User: The target is a glutamine amidotransferase domain-containing protein from Solanoideae, possibly just one domain of it, and the binder is a nanobody.

Target: MKIEGGKMKKYALLLAAKDSEYVKKMYGGYFNVFVEAFGDEKFGEKWDLFRVVDGEFPEMDQLVNYDGFVISGSPFDAYGNEHWILKLCLLLQTLYFMQKKVLGICFGHQVLCRALGGKVGKAKQWLGHWTKEIEHCEGLLNT

Starting design: QVQLQESGGGLVQAGGSLRLSCAASGNISSGSIMGWYRQAPGKEREFVAAILYLGGTVYADSVKGRFTISRDNAKNTVYLQMNSLKPEDTAVYYCASELKTYWGQGTQVTVSS

Predicted starting complex, target first:
């Protein structure tokens, strides 16, 4: 029973890297790579993509609809002054106030640390069946 | 250091309204997020609403459309207008700032049926 009798979990990928020509050609973009690695419709999960590196952010009234957020890696400096990085930091502070689960991977972990400081920690509980697949460069918001 | 003082709680009948205030004093950073949480007896504290310095707002699903958060930056005060109150809204309401580092003492809201 994929989603019968249960609530569908909804997650957001905050993509902090631009698709390379190779990834577009071979896989149709980093989102497809991510969904293959982490997503599974068989477990009643839905993933939405927000290309924050391109300035595409979720609207404030959408945030409540998500059970969790994942921030991808990036070649950018998490402590840089790019407008999208500063906006991402503000989003992360908002999600922390909302008691939302947030996982940061490599760059995503660094930007979580920038935005929230000592309130960032390890979080394996909400990722259940993916904890074995996650890189060592992850950080989870301790709420 | 930031100090938060809540006010405006009380007893109200279902369907009624209350307005909570949270006055902040001290070294309040520009652009800080302020928010409201609530805790009913025997339950975990839960998020209610938050407001960004420039006015962006977020709400818990259970209060969306009934509660409105607003702020007066000149007074360093955040308000929670609570309309169409239900018995399920009965809780102690807390104000928080500086990434939930500072909390008020709480104000009781009791909604009778």
């Amino acid at each position: 029973m994929k989603i019968e009798g249960g609530k569908m979990k909804k997650y957001a990928l905050l993509l902090a890297a631009k698709d390379s020509e190779y990834v577009k050609k071979m896989y149709g973009g980093y989102f497809n790579v991510f969904v293959e690695a982490f997503g599974d419709e068989k477990f009643g999960e839905k993933w939405d993509l927000f290309r924050v590196v391109d300035g595409e952010f979720p609207e404030m009234d959408q945030l409540v609809n998500y059970d969790g957020f994942v921030i991808s890696g990036s070649p950018f400096d998490a402590y840089g002054n790019e407008h999208w990085i500063l906006k991402l930091c503000l989003l992360l502070q908002t999600l922390y106030f909302m008691q939302k689960k947030v996982l940061g991977i490599c760059f995503g972990h660094q930007v979580l640390c920038r935005a929230l400081g000592g309130k960032v920690g390890k979080a394996k509980q909400w990722l259940g069946h993916w904890t074995k697949e996650i890189e060592h460069c992850e950080g989870l918001l301790n709420t | 250091q930031v100090q938060l003082q809540e006010s405006g709680g009380g007893l109200v009948q279902a369907g009624g309204s209350l307005r909570l205030s949270c006055a902040a004093s001290g070294n309040i950073s520009s652009g800080s997020i302020m928010g409201w949480y609530r805790q009913a007896p025997g339950k975990e504290r839960e998020f209610v609403a938050a407001i960004l310095y420039l006015g962006g707002t977020v709400y818990a699903d259970s209060v969306k459309g009934r509660f409105t958060i607003s702020r007066d930056n000149a007074k360093n005060t955040v308000y929670l207008q609570m309309n169409s109150l239900k018995p399920e809204d009965t809780a102690v309401y807390y104000c928080a700032s500086e990434l939930k580092t500072y909390w008020g003492q709480g104000t009781q809201v009791t909604v009778s049926s």

How does the nanobody sit?

Reply: It covers a mostly helical patch, surrounding target F97 with its own I33, Y37, F47 and A50. Its CDR2 loop meets target M60, while CDR3 lies against target Y96. Numbering is sequential along each chain, not an antibody scheme. All structures and binding changes here are computed, not measured.

User: What does A50→V/S97→L/L99→I do to the nanobody?

Reply: A50 rests against target F97, S97 grazes it, and L99 contacts target Q93, Y96, L116 and K119. The step is a large predicted loss, with no reliable bound arrangement. Extra bulk may crowd target F97.

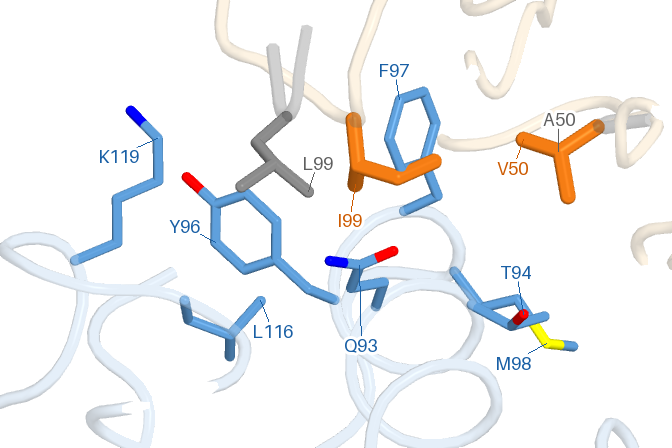
L99→I/A50→V overlaid on the earlier pose near target Y96 and F97, with old side chains gray, new ones orange and target residues blue. These views use one predicted model apiece and draw its polar contacts as dashes; the text goes by what most predictions agree on, which may be fewer bonds.

User: And I33→Y/V58→L/K100→L?

Reply: I33 touches target L90, Q93, T94 and F97; V58 touches target M60, T94 and M98; K100 leans on target Y96 and hydrogen-bonds to its backbone. This is predicted to be very harmful. Placement becomes uncertain, and leucine's inability to form that side-chain bond may contribute.

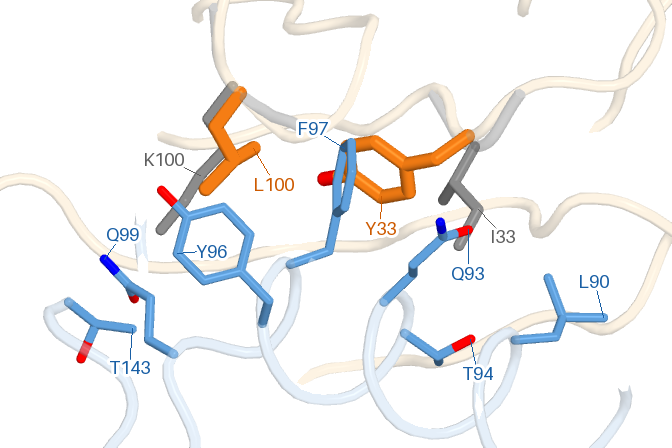
K100→L/I33→Y overlaid near target L90, Y96 and F97.

User: What about V58→M/L99→S/T101→W?

Reply: V58 covers target M60, L99 meets target Y96 and L116, and T101 skims target K119. Binding is predicted to diminish sharply. No dependable pose emerges, perhaps partly because serine gives up leucine's hydrophobic surface.

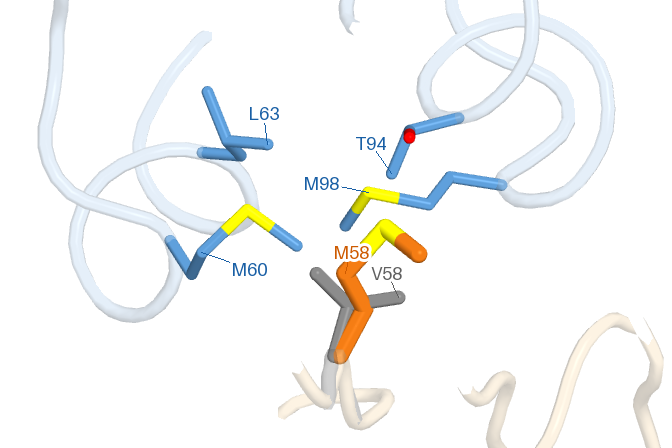
V58→M overlaid near target M60, T94 and M98.

User: How does A96→F/K100→T fare?

Reply: A96 brushes target F97, and K100 bonds to target Y96. The pair is expected to hurt badly. The new contacts are uncertain, but threonine is probably too short to match lysine's reach.

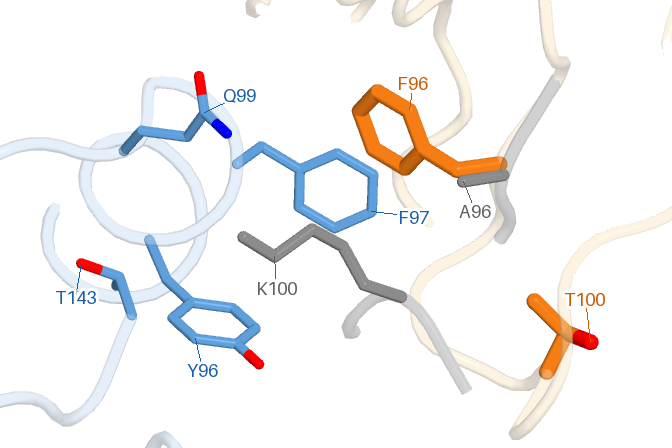
K100→T/A96→F overlaid near target Y96 and F97.

User: And Y59→R/K100→M?

Reply: Y59 lightly touches target V64 and M98, while K100 holds the backbone of target Y96. A large predicted loss follows, without a trustworthy pose. Methionine is long but lacks lysine's hydrogen-bond donor, which may matter.

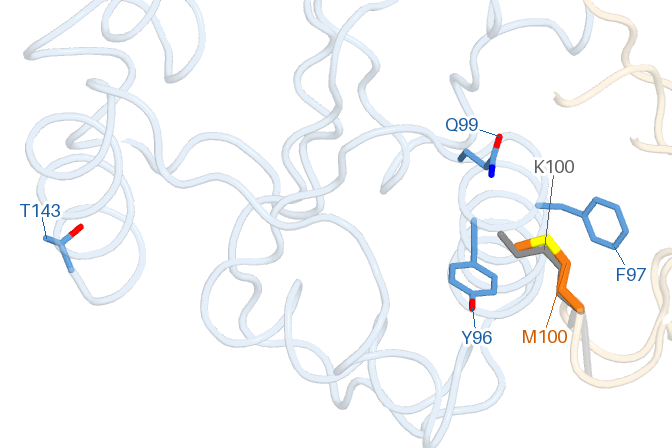
K100→M with target Y96, F97 and Q99.

User: What happens with T57→K/S97→L/L99→V?

Reply: T57 grazes target M60, S97 grazes target F97, and L99 reaches target Q93, Y96, L116 and K119. The step is predicted to be very harmful. K57 remains marginal, L97 has no lasting contact, and V99 loses target K119. Binder I33 also leaves target L90 and T94, suggesting that the whole nanobody shifts.

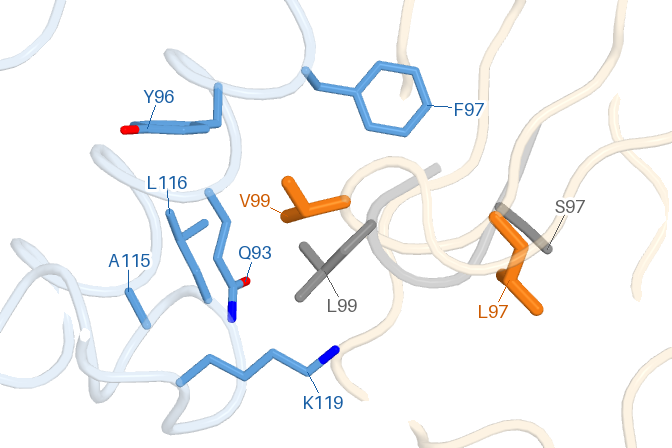
L99→V/S97→L with target Y96, F97, L116 and K119.

User: What about V58→L/S97→R?

Reply: V58 nestles among target M60, T94 and M98, with S97 at the edge of target F97. Predicted binding falls steeply, and the pose is unresolved. Either larger side chain could be hard to accommodate.

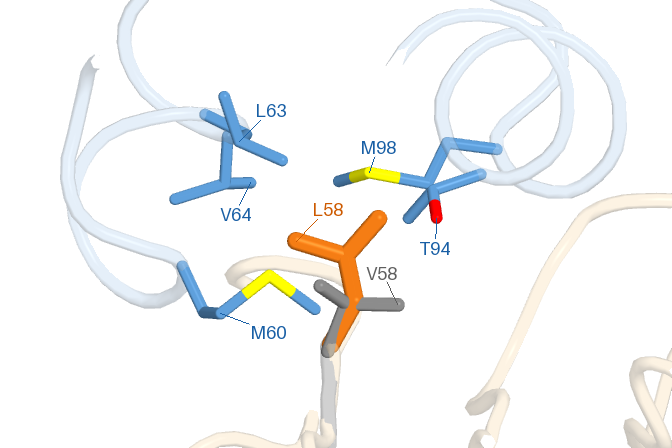
V58→L overlaid near target M60, T94 and M98.

User: And M34→L/L99→Y?

Reply: M34 just reaches target F97, and L99 sits against target Y96 and L116. These replacements are expected to hurt greatly. No clear placement results; tyrosine may be too bulky, or changing the usually inward-facing binder position 34 may disturb CDR1.

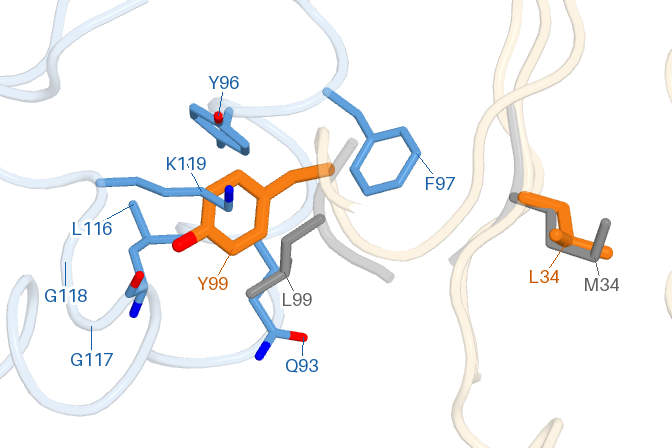
L99→Y/M34→L overlaid near target Y96, F97 and L116.

User: How about I33→K/V58→M?

Reply: I33 lies against target L90 and F97, and V58 against target M60 and M98. The predicted loss is large, leaving the binding geometry uncertain. Lysine plausibly suffers from bringing a charge onto a largely nonpolar surface.

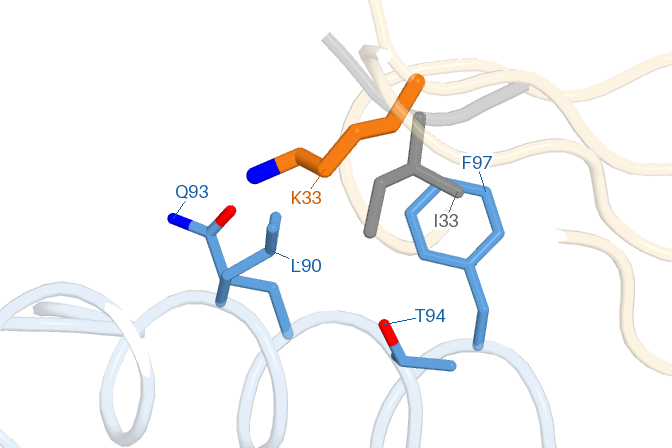
I33→K overlaid near target L90, T94 and F97.

User: What does L52→I/V58→F/K100→I do?

Reply: L52 contacts target M60 and L90, V58 shares target M60, and K100 bonds to target Y96. This is predicted to diminish binding severely, with no credible pose. Crowding near target M60 and loss of lysine's donor are both possible causes.

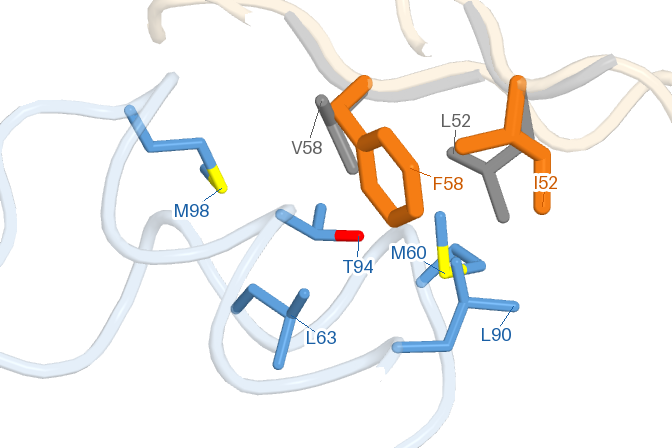
V58→F/L52→I overlaid near target M60, L90 and M98.

User: And I33→T/G35→A/V58→I?

Reply: I33 spans target L90 to F97, G35 skims that ring, and V58 meets target M60 and M98. The result is a heavy predicted loss. Without reliable contacts the cause is unclear, though threonine offers less hydrophobic surface than isoleucine.

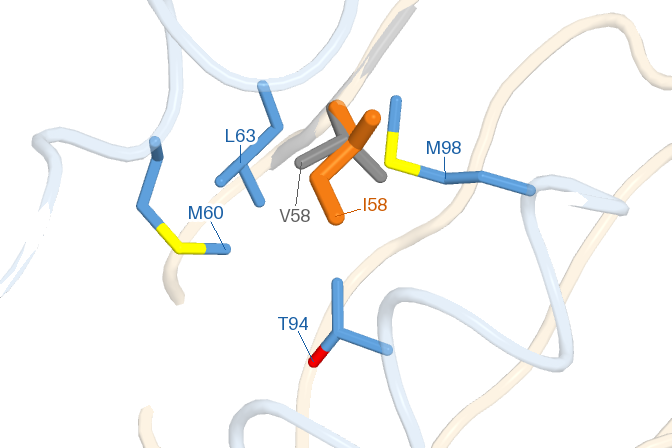
V58→I overlaid near target M60, T94 and M98.

User: What about I33→R/A50→Y/T101→Y?

Reply: I33 and A50 flank target F97, while T101 brushes target K119. The combination is predicted to be very harmful. The nanobody has no settled position, perhaps because arginine and tyrosine fill the space that target F97 needs.

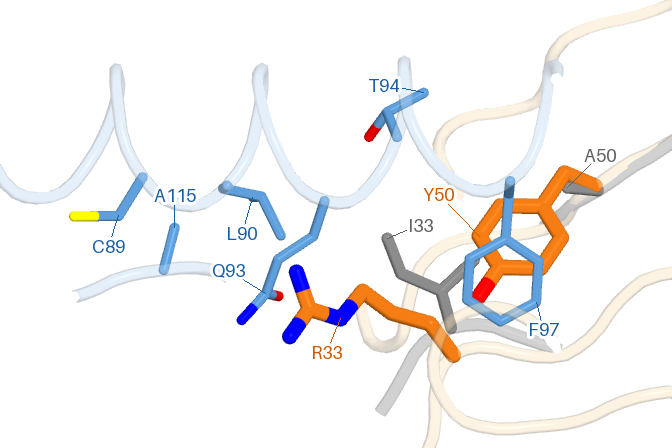
I33→R/A50→Y overlaid near target L90, T94 and F97.

User: And T57→V/E98→P/L99→F?

Reply: T57 grazes target M60, E98 has no lasting contact, and L99 lies on target Y96 and L116. This is expected to hurt severely. The pose is unreliable; proline may bend CDR3, or phenylalanine may fit leucine's site poorly.

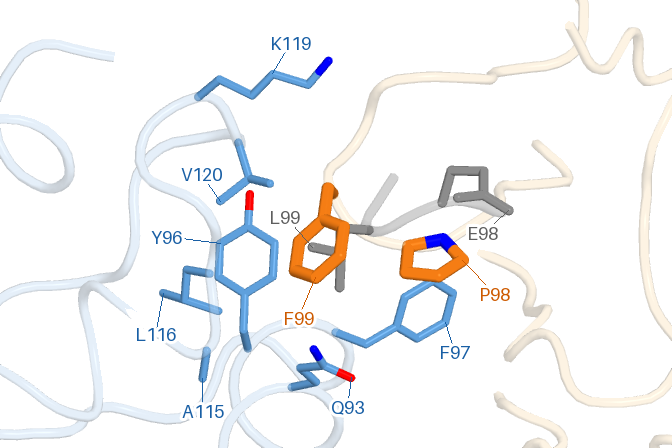
L99→F/E98→P with target Y96, L116 and K119.

User: How does S32→P/Y53→S/K100→R fare?

Reply: Neither S32 nor Y53 consistently touches the target, while K100 rests on target Y96 and bonds to its backbone. The step is predicted to boost binding, displacing the starting design as the best design so far. R100 keeps those interactions and adds packing against target F97. P32 brushes target L90 and Q93, and S53 stays free. Arginine's broad, hydrogen-donating tip probably suits this aromatic patch, although the three replacements cannot be credited separately.

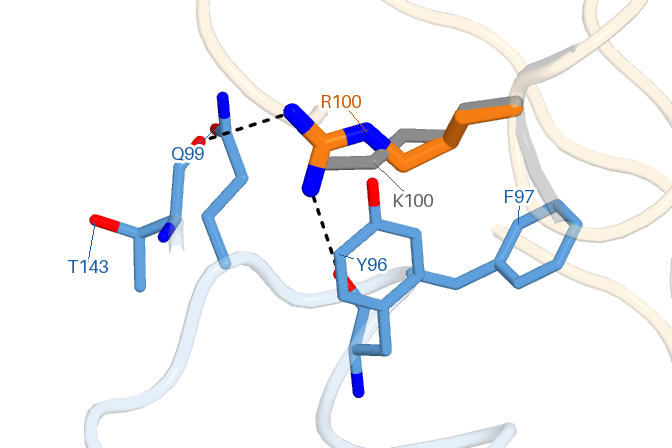
K100→R with target Y96, F97 and Q99.

User: With those carried forward, what about A96→I/S97→V?

Reply: Both old residues only graze target F97. The pair is predicted to be harmful and is dropped. I96 now presses against target F97 and R100 reaches target Q99, while V97 makes no stable contact. However, I33 loses target L90 and T94, and binder F47 loses its backbone hydrogen bond to target Q99. Local filling seems to unseat the wider interface.

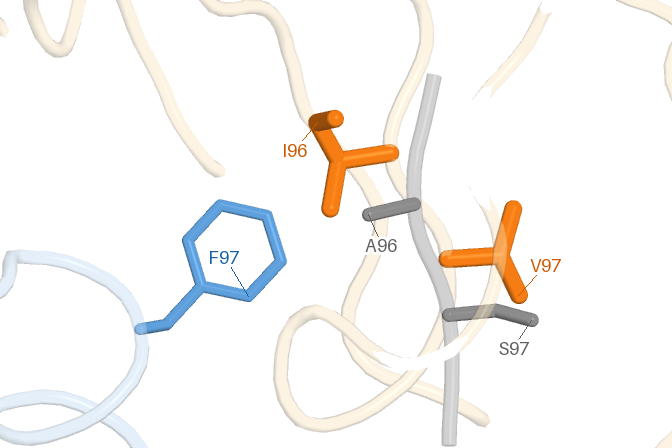
A96→I/S97→V with target F97.

User: And I33→F/L52→V/V58→I?

Reply: I33 touches target L90, Q93, T94 and F97; L52 touches target M60 and L90; V58 touches target M60, T94 and M98. Against the best design so far, this is a large predicted loss. F33 and I58 keep the same partners, but V52 merely skims target T94, and binder L99 loses target L116. Valine may be too short to bridge the patch, or the larger neighbors may displace it.

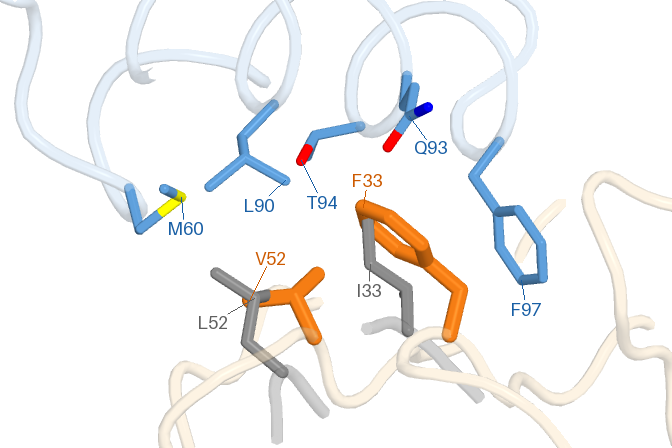
I33→F/L52→V with target M60, L90 and F97.

User: What about G56→S/E98→R?

Reply: G56 has no regular partner, and E98 now lightly touches target F97. The pair is predicted to be helpful and joins the best design so far. S56 brushes target M60, and R98 only grazes target F97. Such faint contacts do not explain the gain.

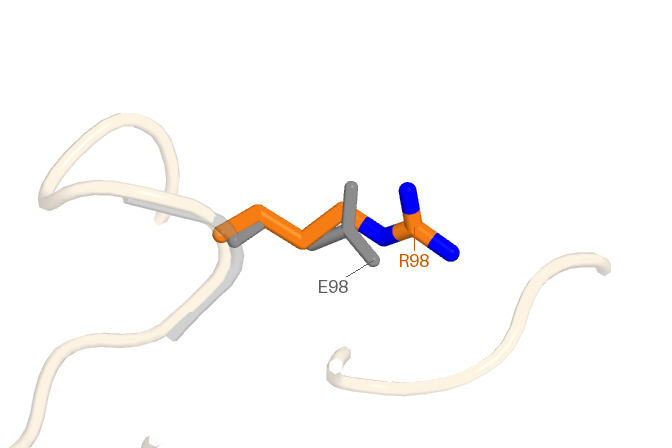
E98→R, with no target residue close enough to be drawn.

User: Which design is best overall?

Reply: The one carrying S32→P/Y53→S/G56→S/E98→R/K100→R, a predicted gain over the start with a confidently modelled interface.

Final design: QVQLQESGGGLVQAGGSLRLSCAASGNISSGPIMGWYRQAPGKEREFVAAILSLGSTVYADSVKGRFTISRDNAKNTVYLQMNSLKPEDTAVYYCASRLRTYWGQGTQVTVSS

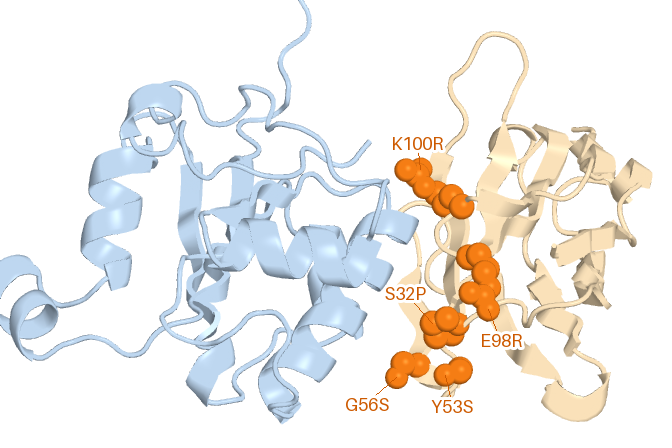
The final complex, with the target pale blue, the binder pale orange and side chains that differ from the start as orange spheres.

User: What does this target want from a binder?

Reply: The predictions favor a hydrophobic cradle for target F97, built from binder I33, the aromatic Y37 and F47, and a small A50. Y37 also hydrogen-bonds to the backbone of target F97, and the F47 backbone to target Q99. Modest aliphatic side chains cover the surroundings: L52 on target L90, V58 on target M60, T94 and M98, and L99 on target Q93, Y96, F97 and L116. Binder position 100 appears to need a long hydrogen-bond donor, such as arginine, for target Y96, while the small, polar T101 bonds to target K119.

They disfavor extra bulk at binder positions 50, 96 and 97, removing the donor at 100, and replacing I33, L52, V58 or L99, even conservatively. Because replacements always come in groups here, each preference is an inference. The predicted gains come from steps that preserve the hydrophobic core and adjust its rim.